Mutating a nanobody against a DUF3658 domain-containing protein

The target was a DUF3658 domain-containing protein from Bacillota.

Target sequence: MRAVLNGKLTSVPENFYDFIIMNNLPDNEFIMARFIGKLLGEYKLGISDSWYALRIEKMIEENKLITVENKDSSHPYGKVLRKV

Starting nanobody, numbered sequentially along the chain: QVQLVESGGGPVEAGGSLRLSCAASGRIDKNYLMAWFRQAPGKEREFLSVLAWGGGPLSIADSVKGRFTMSRDPAKITVYLQMNGLKPEDTAVYYCAAVDLTRFRGPLTTDSFEDWGQGTQVTVSS

Structure prediction before any mutation:
């Protein structure tokens, strides 16, 4: 993810916007698709649903999130998640 | 709106260190970014660093990476800029800035920052 500061493209760490995800995680189980939709509606930063999904999958790989249920995989972002 | 007051500037010899402080008042929550900028005489304002008030990784401009770092103290509602290995070209007015991420649209730019301190002068002698 890149940001524009001082009118120039500025590289930020890939995880720089992870705080948007971490600070809004529900205390209970949540549906990945609905969570991403909430973030897209609340933050108008130009961040895509696919970027949120990529970061969430990374957080699962890093054991920061747990997949509680992997519903029908034919639906985008069909996982049910919770915090570790 | 947030009021910001920088402090900790002053004269310093090349190679030295300073820690700048930016005390905030008003409402700051997890949706805020806090940033440091500087402006040298005759130059445009230069981005230095940014962090999220609610936590997360620090972003530091390449020009000062390895020498400057940014941190926060939630109890004091304060952010810091630790500057090491100072050089004469670091001479500038240093500004603290803040933005509520829910109040603007589009990519983050210098113009996104709505609240600014009045600045603190850092002068690095050779």
């Amino acid at each position: 993810m890149r940001a524009v500061l001082n009118g120039k493209l500025t590289s930020v760490p890939e995880n720089f916007y992870d705080f948007i995800i971490m600070n809004n995680l529900p205390d209970n189980e949540f549906i990945m698709a609905r969570f991403i939709g909430k973030l897209l509606g609340e933050y108008k930063l130009g961040i895509s649903d696919s970027w949120y999904a990529l970061r969430i999958e990374k957080m699962i790989e890093e054991n920061k999130l747990i997949t509680v249920e992997n519903k029908d995989s034919s639906h985008p972002y069909g996982k049910v998640l919770r915090k570790v | 709106q947030v009021q910001l007051v920088e402090s900790g500037g002053g004269p310093v010899e090349a190679g030295g260190s300073l820690r700048l402080s930016c005390a905030a008042s008003g409402r700051i929550d997890k949706n805020y970014l806090m940033a440091w900028f500087r402006q040298a005489p005759g130059k445009e304002r230069e981005f230095l660093s940014v962090l999220a008030w609610g936590g997360g990784p620090l972003s530091i401009a390449d020009s000062v990476k390895g020498r400057f770092t940014m941190s926060r103290d939630p109890a004091k509602i304060t952010v810091y800029l630790q500057m090491n290995g100072l050089k004469p070209e670091d001479t500038a007015v240093y500004y603290c800035a803040a933005v509520d991420l829910t109040r603007f649209r589009g990519p983050l730019t210098t113009d996104s920052f709505e609240d600014w301190g009045q600045g603190t002068q850092v002068t690095v002698s050779s």

All structures and changes in binding described here were computed, and none was measured.

Predicted engagement of the target waned in the first mutant, G54D/L101I/L108I. In the starting nanobody, G54 in CDR2 had grazed target N23. In CDR3, L101 had rested against target F19, Y43 and L45, while L108 met target L5 and formed a backbone hydrogen bond with V4. The mutant could not be placed reliably on the target, leaving the cause unclear. The starting design remained the baseline.

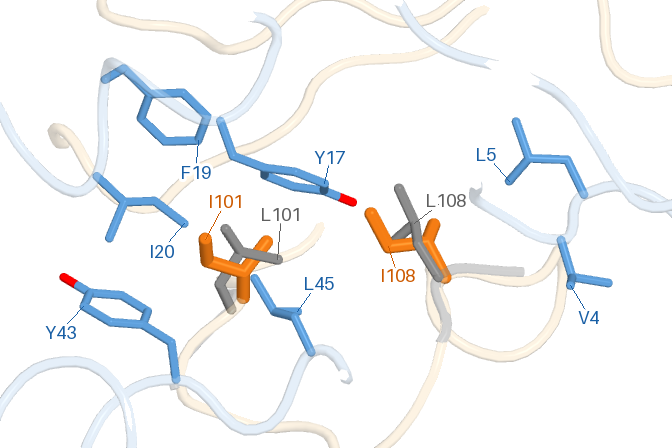
L101I and L108I near target V4, L5, F19, Y43 and L45, with old side chains gray, new ones orange and target residues blue. In every panel, a dashed line is a polar contact in that particular model; only those that persist from model to model count as bonds in the text.

With A52L/T109D, the modelled hold on the target loosened. A52 in CDR2 had lain against target F19, and T109 in CDR3 had touched target V4 and hydrogen-bonded to its backbone. No dependable complex emerged. Leucine may have been too large for the space beside F19, although the mutations were not tested separately.

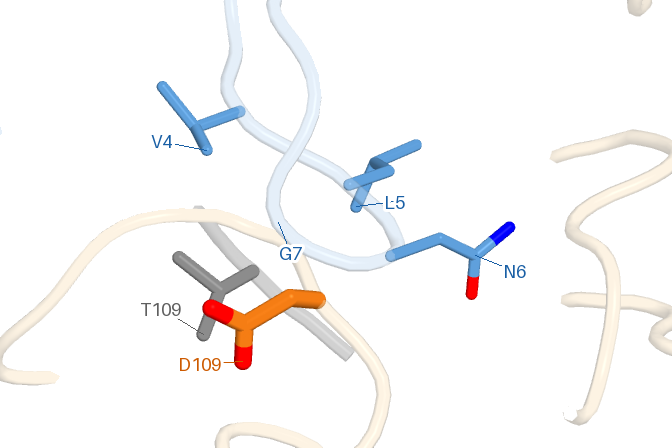
T109D laid onto the baseline pose, beside target V4, L5, N6 and G7.

The predicted affinity of G54S/T110E came out ahead of the baseline. Serine supplied a hydroxyl that glycine lacked, and S54 hydrogen-bonded to target N23. In CDR3, T110 had bonded to target N6, including its backbone; the longer E110 reached the backbones of N6 and G7 and leaned against L5, which binder L108 no longer contacted. The new polar contacts plausibly outweighed that loss, and this mutant became the baseline.

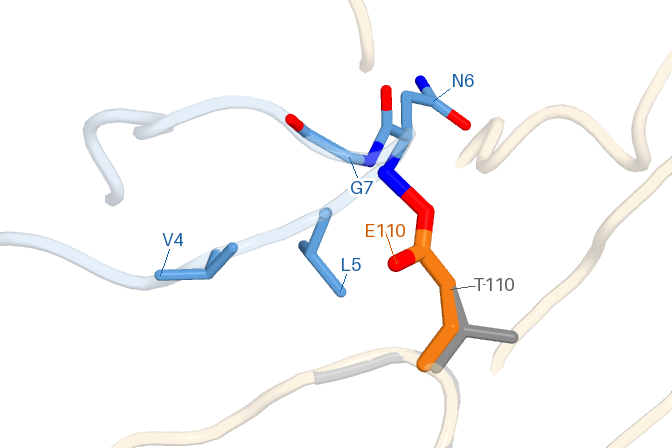
T110E beside target V4, L5, N6 and G7.

Bearing A52G/S54G/E110V, the nanobody was predicted to bind far less strongly. Without its methyl group, position 52 only brushed target F19. G54 still bonded to target N23, but through its backbone. V110 could not reproduce the glutamate's hydrogen bonds and only skimmed target V4 and L5, while binder L108 lost contact with target A3. These losses probably added up.

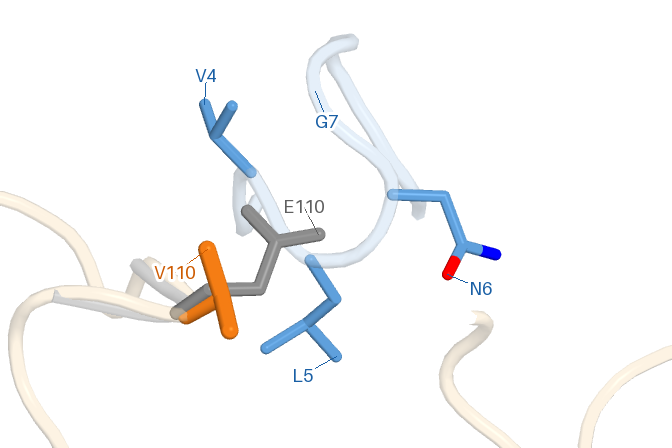
E110V beside target V4, L5, N6 and G7.

In the modelling, L58P/G106P bound far less favorably than the baseline and had no reliable position on the target. L58 in CDR2 had only grazed target P13, but G106 in CDR3 had formed a backbone hydrogen bond with target K44. Proline lacks an amide hydrogen and restricts backbone angles, so it may have disrupted that pairing.

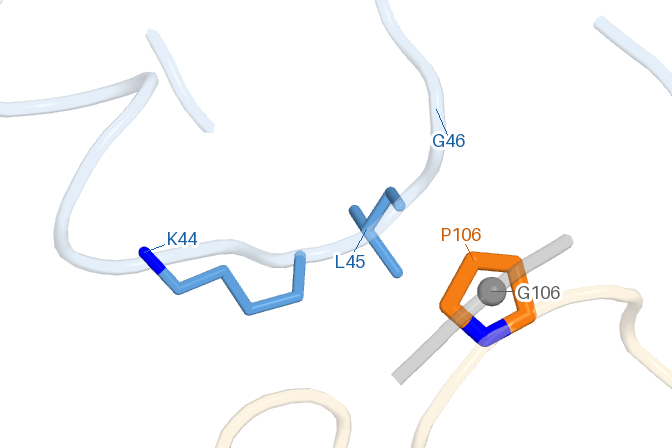
G106P near target K44, L45 and G46.

A52I/L101P/P107G was, by prediction, a much worse binder. A52 had contacted target F19, L101 had reached F19, Y43 and L45, and P107 had lightly touched L45. No trustworthy complex was obtained. Crowding at position 52, loss of the leucine and an altered CDR3 shape were all possible causes.

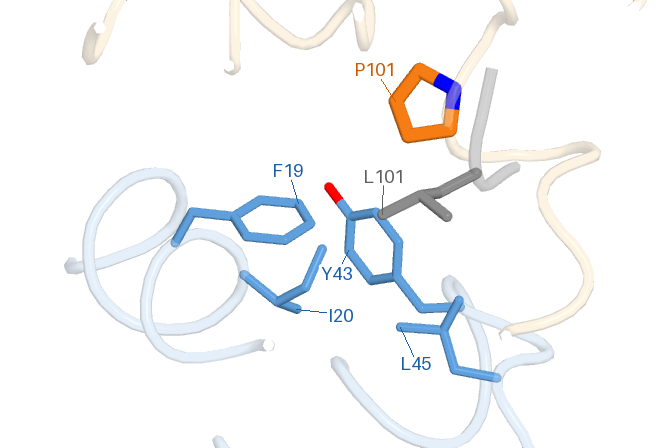
L101P among target F19, I20, Y43 and L45.

Computed engagement fell sharply with N31Y/L33Y/S59Y/E110D, and the binding mode became uncertain. In CDR1, N31 had hydrogen-bonded to target Y43, and L33 had met target F16 and F19. S59 in CDR2 had sat against target V12 and F16. The tyrosines may have overfilled these sites, and aspartate may have been too short to keep the bonds from position 110 to target N6 and G7.

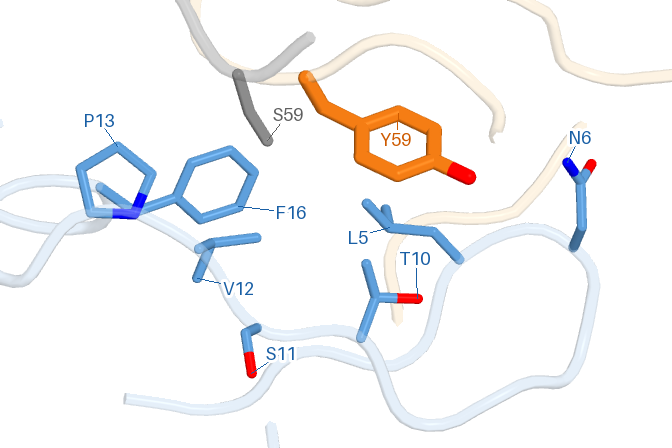
S59Y near target S11, V12, P13 and F16.

With L33Y/L108F/E110D, the predicted hold loosened greatly, again without a credible complex. Besides repeating two mutations from the preceding mutant, it put a rigid ring in place of L108, which had contacted target A3 and paired with the backbone of V4. The shared mutations came under suspicion, but neither had been isolated.

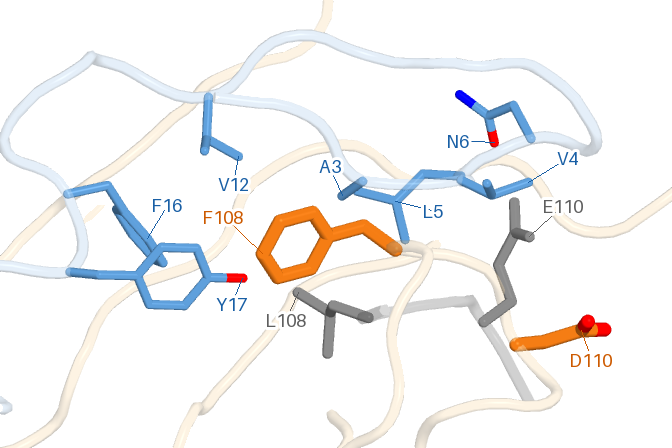
E110D and L108F laid onto the baseline pose, near target A3, V4, L5, N6 and F16.

The predicted affinity of S59N/L101G/P107F came out far behind the baseline, and its placement was unresolved. Glycine removed the side chain that had covered target F19, Y43 and L45, a likely cost on so hydrophobic a surface. The mutant also brought a polar amide to the site beside target V12 and F16, and replaced the proline near L45 with a bulky ring.

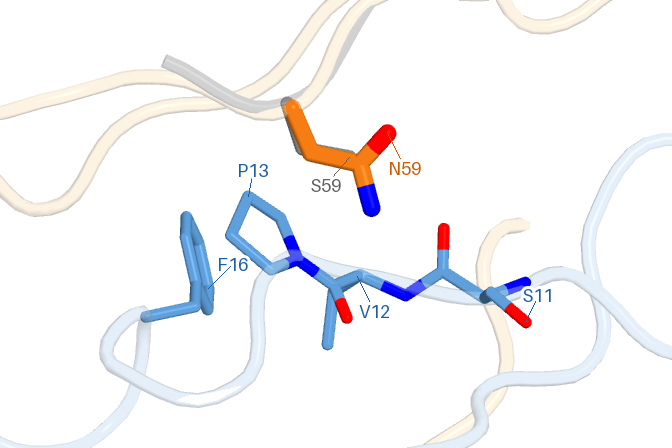
S59N laid onto the baseline pose, beside target S11, V12, P13 and F16.

Bearing F104V/T109D/D111E, all in CDR3, the nanobody was predicted to bind more strongly. V104 kept the phenylalanine's contact with target L45, D109 kept the threonine's with V4, and position 111 had no lasting contact either way. Elsewhere, K30 in CDR1 gained a backbone hydrogen bond to target N23 and L101 reached I20, while contacts of E110 with L5 and N6 and of L108 with A3 faded. The local contacts did not explain the gain, which may have come from the loop settling differently. This mutant became the baseline, and its inclusion of T109D suggested that A52L had been the earlier liability.

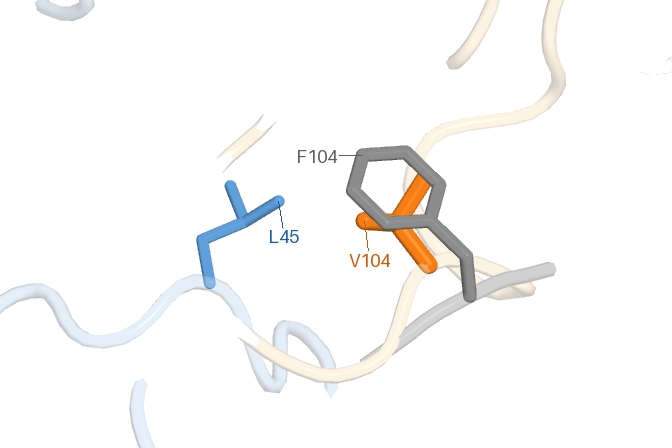
F104V beside target L45.

In the modelled complex, V50I/P57M/V104W/E110L bound less favorably than the baseline. In CDR2, I50 preserved the contact with target F16, but M57 lost the proline's contacts with N15 and F16. W104 only brushed target K44 and L45, and position 110 stayed marginal. Binder L58 gained target F16 and F19, and K30 bonded to N24, but L33 lost F16 and L101 lost I20. Larger hydrophobic side chains apparently did not fit better.

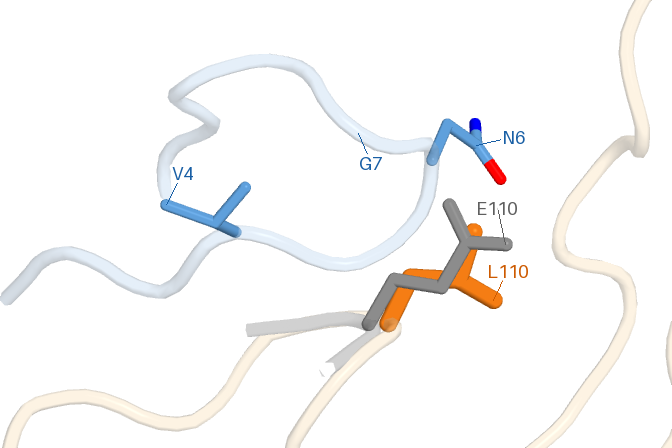
E110L near target V4, N6 and G7.

S54G/P107R/D109T was predicted to be a worse binder. T109 recovered a backbone hydrogen bond with target V4, but both position 54 and K30 stopped hydrogen-bonding to target N23, and L33 left F16. R107 also placed a positive charge near target R2. Repulsion and weaker anchoring at N23 probably outweighed the recovered bond.

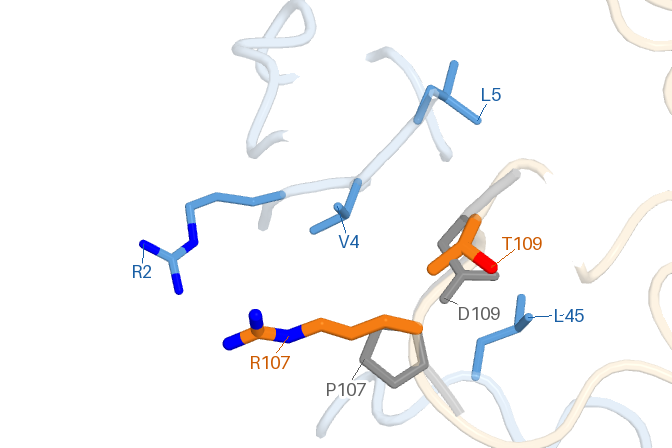
D109T and P107R near target R2, V4, L5 and L45.

Predicted engagement waned with V104F/D109T/E110V. F104 and T109 still met target L45 and V4, V110 made only glancing contact, and binder S59 gained a hydrogen bond to the backbone of target S11. However, the K30 backbone bond to target N23 and the L101 contact with I20 disappeared. Both had arrived with F104V/T109D/D111E, consistent with these CDR3 positions acting indirectly.

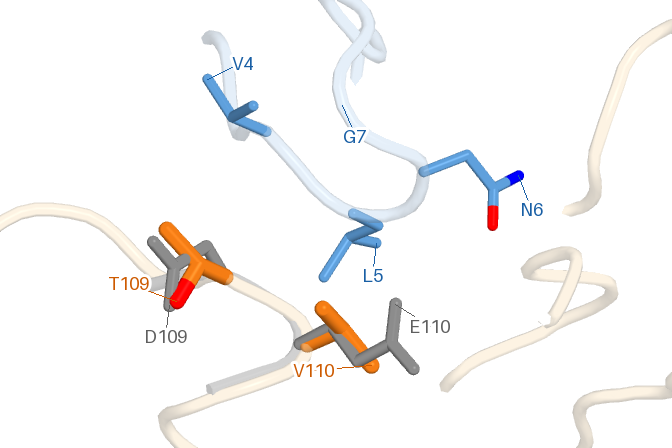
E110V and D109T beside target V4, L5, N6 and G7.

With M34F/G55A/S59I/L101M, the predicted hold tightened. I59 covered target V12, P13 and F16, where serine had by then met only F16. The flexible M101 kept target F19, Y43 and L45 and exchanged I20 for Y17. Position 34 in CDR1 stayed out of steady contact, and position 55 in CDR2 still only grazed F19. Binder L58 gained target F16 and F19 and L108 gained F16, while L33 lost F16 and P57 lost N15 and F16. Better hydrophobic coverage was a plausible explanation, though no single mutation could be credited. This mutant became the baseline.

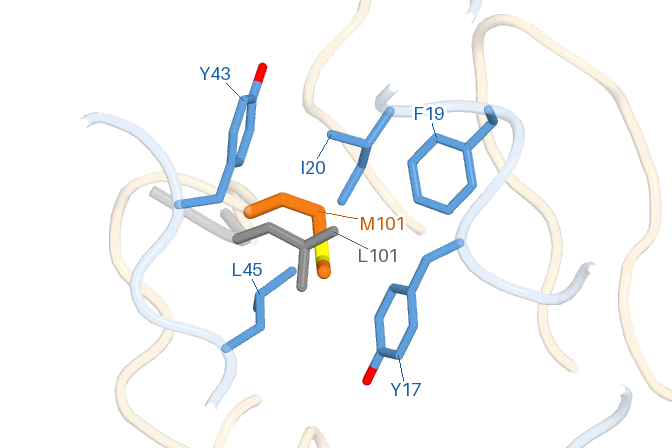
L101M among target Y17, F19, I20, Y43 and L45.

The computed affinity of T102S/L108Q/E110Q came out far behind the baseline. Lacking threonine's methyl group, S102 in CDR3 only skimmed target E42 and Y43, and its neighbor M101 also lost Y43. Polar Q108 gave up the leucine's contact with target F16, and Q110 lost a faint one with L5. A new contact between framework F37 and target N6 apparently could not offset the uncovering of these aromatic residues.

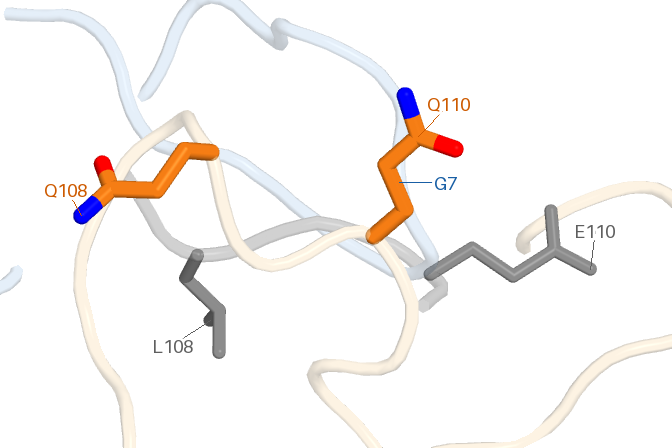
E110Q and L108Q near target G7, with the baseline nanobody laid onto the mutant's pose.

Bearing L33Y/L108D, the nanobody was predicted to bind far less strongly and could not be positioned with confidence. L33 had lain against target F19, and L108 against F16. Tyrosine may have crowded the first site, while a charged aspartate would be costly to bury at the second. The baseline was retained.

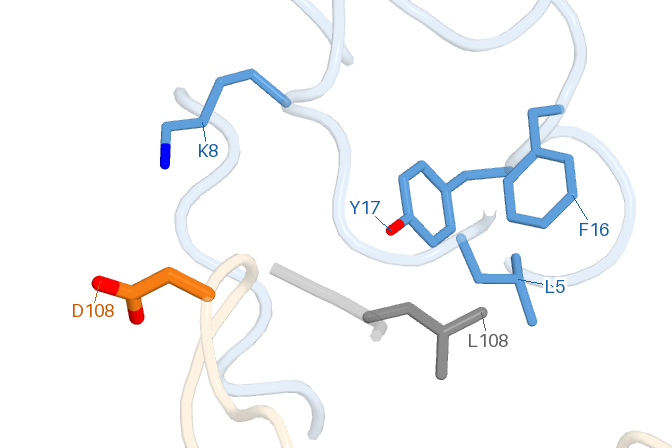
L108D laid onto the baseline pose, near target L5, K8, F16 and Y17.

The best design overall carried M34F/G54S/G55A/S59I/L101M/F104V/T109D/T110E/D111E. It was predicted to bind far better than the starting nanobody, with a confidently modelled interface.

Final sequence: QVQLVESGGGPVEAGGSLRLSCAASGRIDKNYLFAWFRQAPGKEREFLSVLAWSAGPLIIADSVKGRFTMSRDPAKITVYLQMNGLKPEDTAVYYCAAVDMTRVRGPLDEESFEDWGQGTQVTVSS

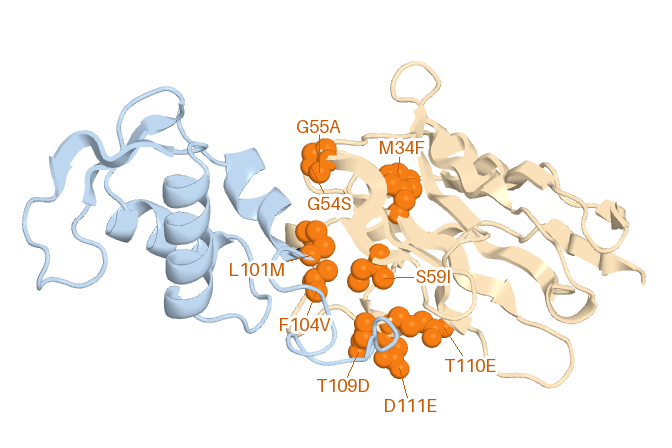
The whole final complex, with the target pale blue, the nanobody pale orange and side chains that differ from the start shown as orange spheres.

For this target, the predictions favored moderately sized hydrophobic side chains over the surface formed by F16, F19, Y43 and L45. Binder V50, L58, I59 and L108 surrounded F16; L33, A52 and L58 met F19; and M101 spanned Y17, F19, Y43 and L45, supported by T102 and V104. Framework F47 covered target L5. Polar anchors completed the interface: binder K30 and S54 bonded to target N23, N31 to Y43, and G106 to the backbone of K44, with R105 resting alongside. The acidic residues at binder positions 109 to 111 accompanied predicted gains without providing firm contacts in the final complex.

The predictions disfavored mutants with tyrosine at binder position 33, a residue larger or smaller than alanine at 52, isoleucine, proline or glycine at 101, proline at 106, or arginine at 107 near target R2. Every tested replacement of L108 or E110 also fell in a mutant with weaker predicted binding. Because mutations always came in groups, these preferences were inferences about individual positions.